Shaping a minibinder against a Streptomyces endonuclease domain protein

A phenylalanine stands out on one helix of the target, a large hydrophobic ring in a site edged with arginines. The target is an endonuclease domain-containing protein from Streptomyces, and the sequence used here may be a single domain of it.

Target sequence: MRVPPRARAWLPLLDPRSGSPAETIARLRLHDAGLRPVAQATLRTASGRTLRPDFLFRAQGLVVEVEGYTFHGTRDAHASDLRRFNELQSCPEVRRILRFTATEVFRNPDRFVAEVRAALAELEG

The binder is a 92-residue minibinder that meets this site with three helices.

Starting binder sequence: SRTERELEEILEDLEEILEGARRGDPDAKAELNGAMVDYFYVVEAEGDEEALEEIIDQFFAYHFVENAEELKGLIRKVMELVRKFLRKVRRR

In silico complex, binder last:
Amino acid sequence: MRVPPRARAWLPLLDPRSGSPAETIARLRLHDAGLRPVAQATLRTASGRTLRPDFLFRAQGLVVEVEGYTFHGTRDAHASDLRRFNELQSCPEVRRILRFTATEVFRNPDRFVAEVRAALAELEG
Amino acid sequence: SRTERELEEILEDLEEILEGARRGDPDAKAELNGAMVDYFYVVEAEGDEEALEEIIDQFFAYHFVENAEELKGLIRKVMELVRKFLRKVRRR
């Protein structure tokens, strides 16, 4: 079993996009599986706005979003989440979006990685 | 044990992070993220469900930290969890 590197040693001090433990753990799980999303990825919407997805596999057009405790039942939070999803879908480079809860990343790492790999394989093929 | 040494190192890191937060170090929250994730992996490797649930709850609190006082409070809470788990490890 591969021992992951200590997160403090290479992630949070240099990359403000690793803004939460859920995103940090997701990045480490993808890295440990040999997957390499684009670092500091940006996308441009059809309207010209810049978005920063949690993870982007640019060659395949796959966006991976981790939605943890920030996705709750207030109308404002729900409306904002729907707007972000629609804007991501409007980006010409985006062919597919996968969404995971933080709990899935924390507790089901093999399934999380397997679903990302399957989406990448489908988009390649 | 290796687990004890890892937990002791994480506590030392958290003490330094707390001191930085008290000084207003702008990197303190990012450093806390790293220390929390390091602790998460130690607990995951040990298979302790109670400790795992406890640190996961603090990942939620991390997201909502908005000021220095909340940041210091969260650092202290994580230190409490690490000390609790260290005592558990030392008893076996």

Every structure here is a prediction, and every effect on binding is computed from the modelled interface, not measured. Each design carries one mutation in the binder and is compared with the reference, meaning the best design so far, which at first is the starting sequence.

The binder bearing Asp13Lys is predicted to stick to the target far worse than the reference. Asp13, on the binder's first helix, forms salt bridges with the target's Arg6 and Arg8. Lysine puts a positive charge beside these arginines, probably turning attraction into repulsion, and the complex can no longer be modelled with confidence.

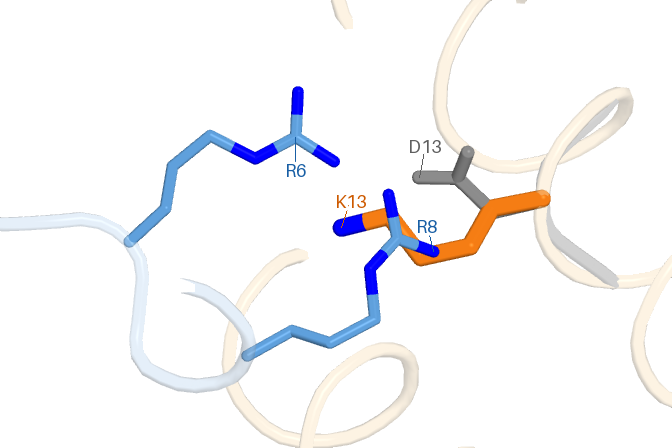
Asp13Lys laid onto the reference pose, with the old side chain in gray, the new one in orange, and the target's Arg6 and Arg8 in blue. Only one of the repeated predictions is pictured each time, with dashes for its possible hydrogen bonds; the description keeps to bonds found in a majority of the models.

When the binder is modified through Asp13Arg, its predicted affinity falls steeply. Arginine offers more hydrogen-bond donors than lysine, but it too cannot replace the aspartate's pairing with the target's Arg6 and Arg8, and no reliable pose emerges. The positive charge common to both mutations is the likely cause.

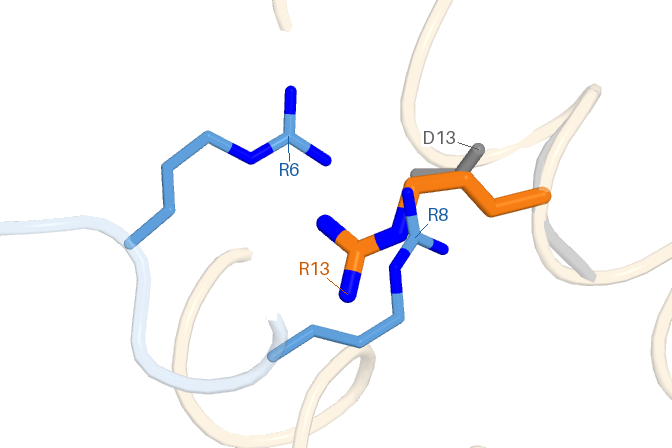
Asp13Arg laid onto the reference pose, beside the target's Arg6 and Arg8.

Think of Tyr62Lys as a large downgrade to predicted binding. Tyr62, on the binder's third helix, rests against the target's Ser20 and Pro21. Aromatic rings stack well on proline, and a flexible, charged lysine presumably offers no comparable face. The binder's placement becomes uncertain.

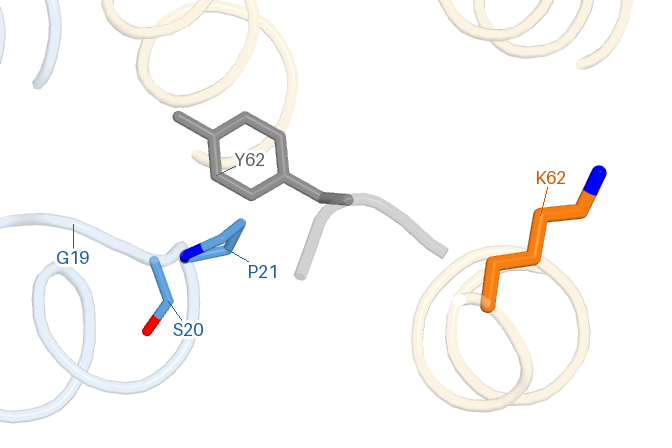
Tyr62Lys laid onto the reference pose, with the target's Gly19, Ser20 and Pro21.

As a variant of the reference, Glu44Trp is modelled as a much weaker binder. Glu44, on the binder's second helix, makes a salt bridge with the target's Arg29. Tryptophan removes the charge and adds bulk, and without a dependable model of the complex those effects cannot be separated.

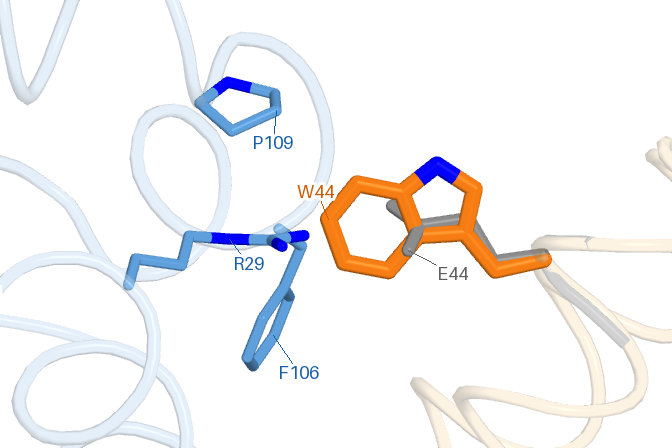
Glu44Trp laid onto the reference pose, with the target's Arg29, Phe106 and Pro109.

Variant Phe64Leu, assessed against the target, shows essentially no change in predicted affinity. Phe64, on the binder's third helix, only grazes the target's Tyr69, and leucine finds no lasting partner. Packing elsewhere on the target's Pro4 and Thr70 is lost at little apparent cost. The reference stays as it is.

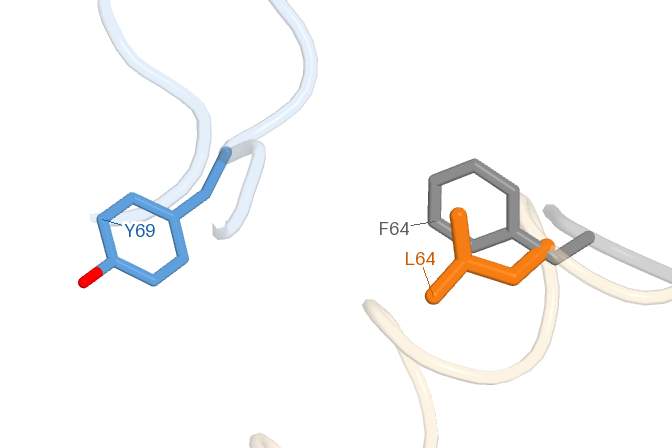
Phe64Leu beside the target's Tyr69.

The Glu49Phe variant's affinity is expected to sink far below that of the reference. Glu49, on the binder's third helix, pairs with the target's Arg107. An aromatic ring can lie against an arginine, but this design yields no trustworthy pose, which suggests that the salt bridge is what matters here.

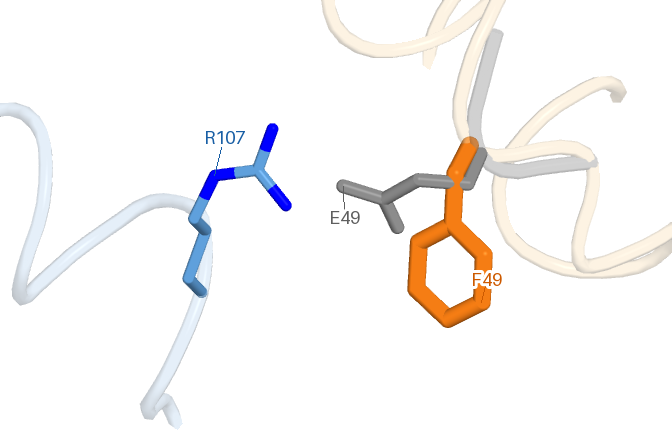
Glu49Phe laid onto the reference pose, beside the target's Arg107.

The binder bearing Asn33Phe is predicted to hold the target less well than the reference. Asn33, on the binder's second helix, lies against the target's Pro21 and hydrogen-bonds to Thr24. Phenylalanine touches both and reaches the target's Leu14, but it cannot make the hydrogen bond. The binder shifts, gaining some packing elsewhere while its Asp13 loses the target's Arg8. The added hydrophobic contact apparently does not repay the lost polar ones.

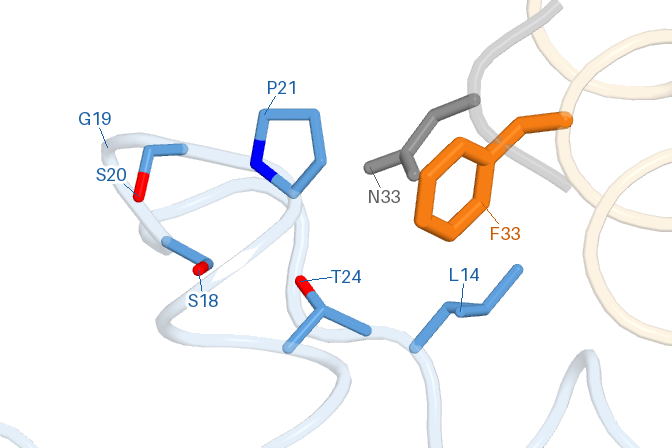
Asn33Phe among the target's Leu14, Ser20, Pro21 and Thr24.

With Gly34Pro as the modification, computed affinity drops sharply. The binder's Gly34 makes only glancing contact with the target's Ala7 and Arg8, but it lies within the second helix. Proline lacks the backbone hydrogen that a helix needs, so it may distort the helix or crowd the target. No convincing bound arrangement is found.

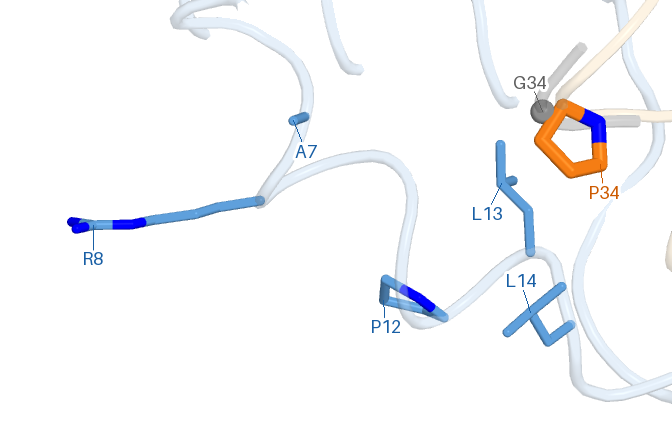
Gly34Pro with the target's Ala7, Arg8, Pro12, Leu13 and Leu14.

Glu44Phe amounts to a severe downgrade in modelled binding. The binder again gives up its salt bridge to the target's Arg29, and again its pose is unresolved. Since rings of two sizes fare alike, loss of the negative charge is the simplest explanation, although both could be too bulky.

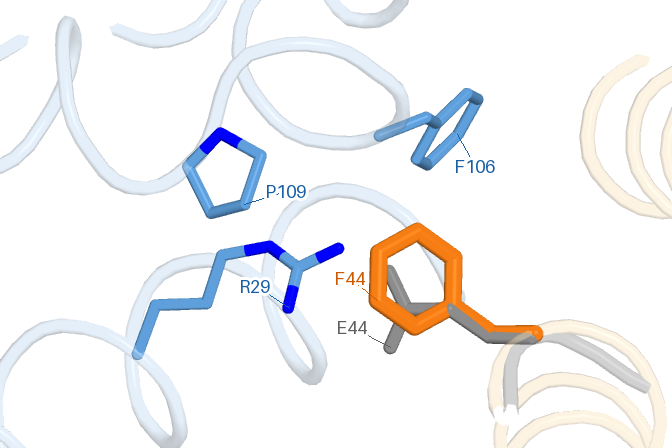
Glu44Phe laid onto the reference pose, with the target's Arg29, Phe106 and Pro109.

Set against the reference, Tyr41Phe is predicted to be a stronger binder. Tyr41, on the binder's second helix, contacts the target's Pro4 and Leu28, whereas phenylalanine settles against Ile25 and Leu28. A ring without a hydroxyl plausibly suits these hydrophobic side chains better. The gain comes even though the binder's Glu9 and Asp13 lose their salt bridges to the target's Arg6. This design becomes the reference.

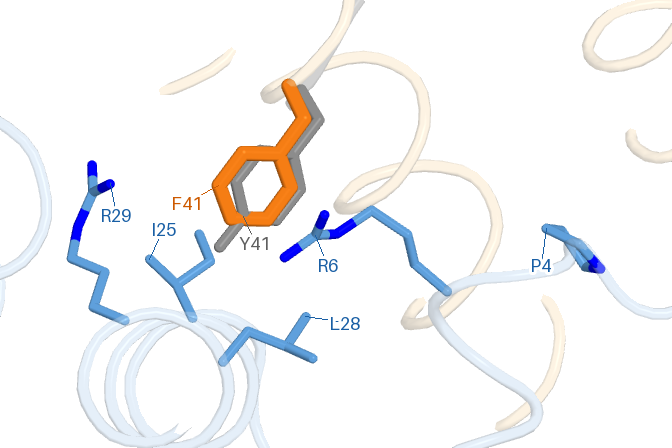
Tyr41Phe with the target's Pro4, Arg6, Ile25, Leu28 and Arg29.

Variant Val37Gln registers a large loss in computed affinity. Val37, a helical turn from the binder's Phe41, nestles among the target's Pro21, Thr24 and Ile25. Glutamine is longer and polar, probably a poor fit for this close, largely hydrophobic spot, and the binder cannot be placed reliably.

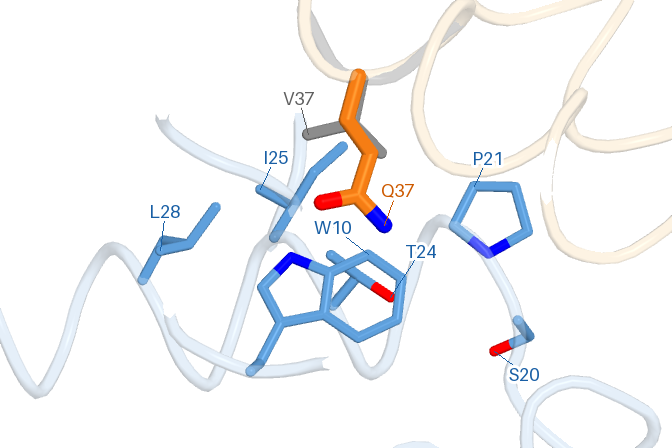
Val37Gln laid onto the reference pose, with the target's Pro21, Thr24, Ile25 and Leu28.

The Glu53Asn variant's affinity is expected to stay about level with the reference. Glu53, on the binder's third helix, just brushes the target's Arg107. Asparagine hydrogen-bonds to it, and the binder's Asp13 regains its salt bridge to the target's Arg6. Such polar contacts may add little because water competes for them. The mutation is not kept.

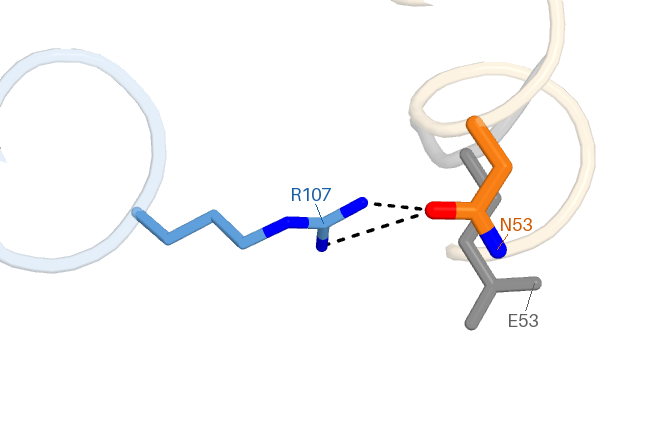
Glu53Asn beside the target's Arg107.

The binder bearing Leu52Asp is predicted to grip the target far more weakly than the reference. Leu52, on the binder's third helix, has no consistent contact with the target, so lost contacts do not explain the result or the uncertain pose. One possibility is that the leucine supports the binder's own fold, which a charge would disturb.

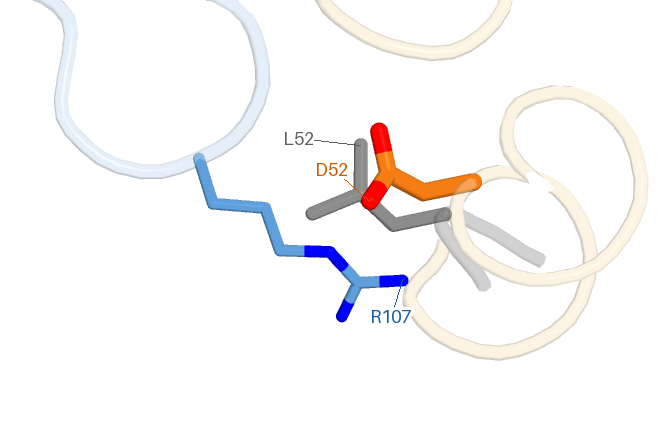
Leu52Asp shown with the target's Arg107.

Modified through Tyr62Met, the binder sees its predicted affinity fall. In the reference, the binder's Tyr62 lies against the target's Pro21, which methionine hardly reaches. Methionine is hydrophobic but has no flat face, so together with the lysine result this points to a preference for a ring.

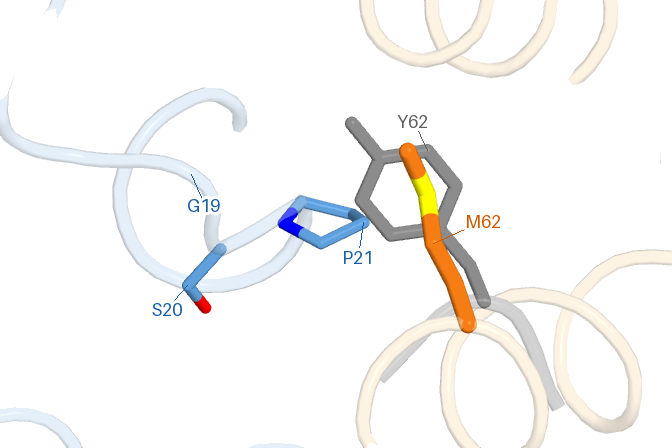
Tyr62Met with the target's Gly19, Ser20 and Pro21.

Think of Phe59Ala as an upgrade to predicted binding. Phe59, on the binder's third helix, presses on the target's Pro21, Ile25 and Phe106. Alanine gives up Ile25 but still meets the others, and the binder's His63 now reaches the target's Gly68. The large ring may have been holding the surfaces slightly apart. Phe59Ala joins Tyr41Phe in the reference.

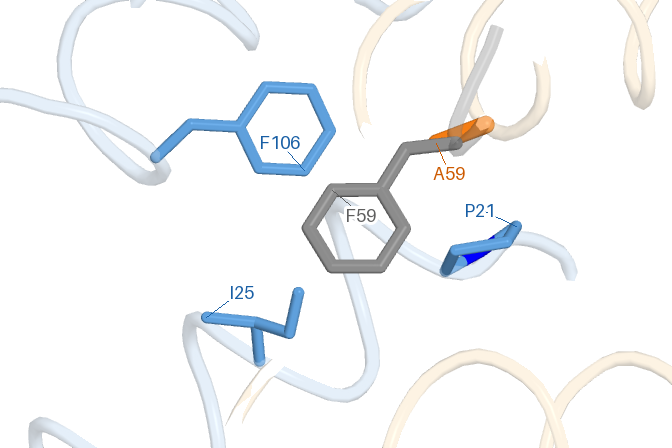
Phe59Ala with the target's Pro21, Ile25 and Phe106.

As a variant of this reference, Asp38Trp is modelled as a roughly equal binder. Here Asp38, on the binder's second helix, only skims the target's Arg8. Tryptophan leans on the target's Pro4, while the binder's His63 loses the target's Gly68. These changes may offset each other, and the aspartate stays.

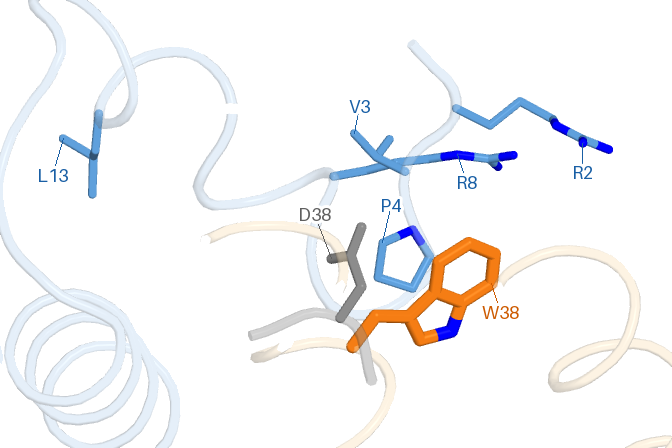
Asp38Trp with the target's Arg2, Val3, Pro4, Arg8 and Leu13.

Variant Ile56Trp, assessed against the target, shows a heavy loss in predicted affinity. Ile56, on the binder's third helix, fits against the target's Phe106 and Arg107. Tryptophan is also hydrophobic, so its size and shape are the likely reason that no well-defined complex appears.

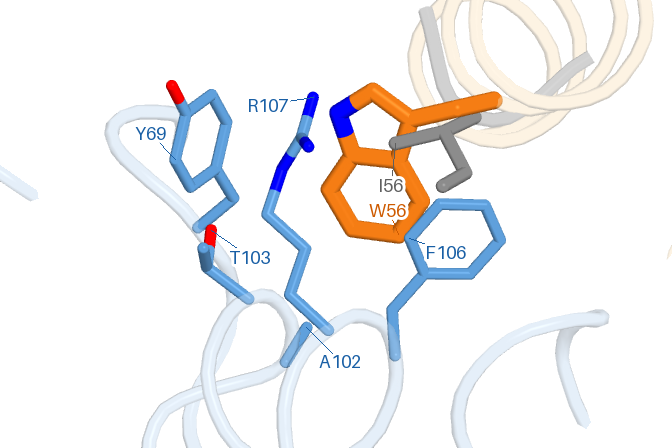
Ile56Trp laid onto the reference pose, with the target's Tyr69, Thr103, Phe106 and Arg107.

The His63Asp variant's affinity is expected to rise above that of the reference. His63, on the binder's third helix, sits against the target's Gly68 and Tyr69, whereas aspartate lightly touches Gly19 and Ser20. Those local contacts do not explain the gain. Elsewhere the binder's Glu16 forms a salt bridge with the target's Arg2, and extra negative charge may suit this arginine-rich site. His63Asp is carried forward.

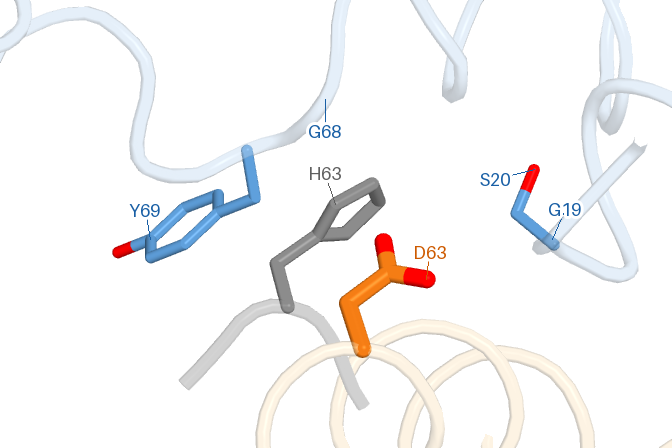
His63Asp with the target's Gly19, Ser20, Gly68 and Tyr69.

The binder bearing Glu53Arg is predicted to stick about as well as the reference. Like the glutamate, arginine makes only faint contact with the target's Arg107, and the binder's Phe64 slips off the target's Thr70. Negative, neutral and positive side chains all fare similarly at position 53, suggesting that it contributes little. The reference is unchanged.

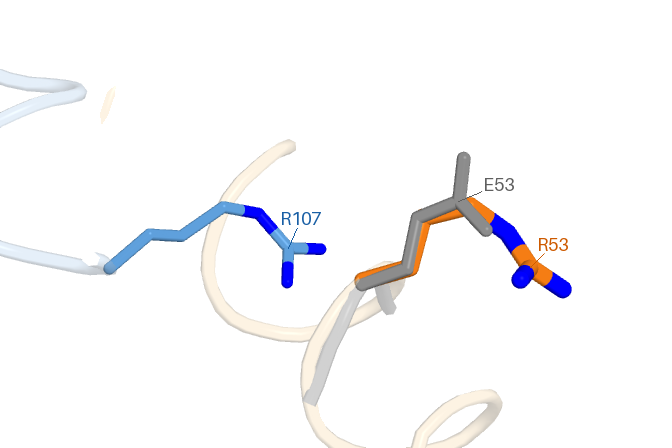
Glu53Arg beside the target's Arg107.

The best design overall combines Tyr41Phe, Phe59Ala and His63Asp. It is predicted to bind far better than the start, and its interface is modelled with confidence.

Final binder sequence: SRTERELEEILEDLEEILEGARRGDPDAKAELNGAMVDYFFVVEAEGDEEALEEIIDQAFAYDFVENAEELKGLIRKVMELVRKFLRKVRRR

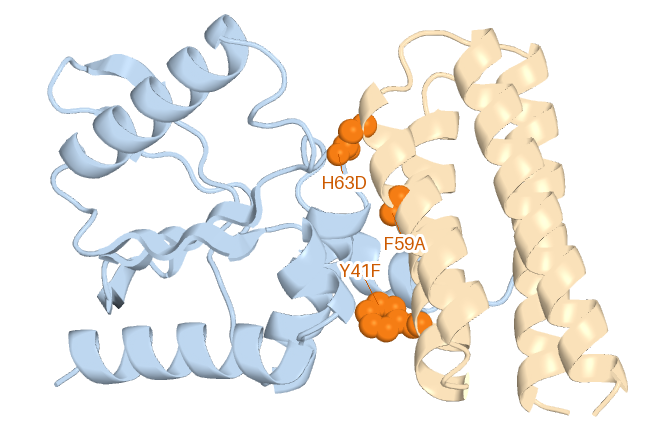
The final complex, with the target in pale blue, the binder in pale orange, and the side chains that differ from the start as orange spheres.

The predictions favor a binder that covers the target's Pro21, Ile25, Leu28 and Phe106 with hydrophobic side chains of well-matched size. On the binder, that means a compact valine at 37, phenylalanine in preference to tyrosine at 41, isoleucine at 56, a small alanine at 59 and an aromatic ring at 62. The binder's Phe40 and Phe60 also lie against the target's Phe106, although no mutation tests them.

Around this patch, the predictions favor acidic side chains facing the target's arginines: the binder's Glu44 for Arg29, its Glu49 for Arg107, and its Asp13 in preference to a basic residue, even though that aspartate's salt bridges are absent from the final model. They also favor a hydrogen-bonding asparagine at binder position 33 and aspartate over histidine at 63, while positions 38, 53 and 64 tolerate the mutations tried. The changes they count against are positive charge at 13, rings in place of the glutamates at 44 and 49, added bulk at 33 or 56, a flexible chain at 62, polar replacements at 37 or 52, and proline at 34 within the second helix.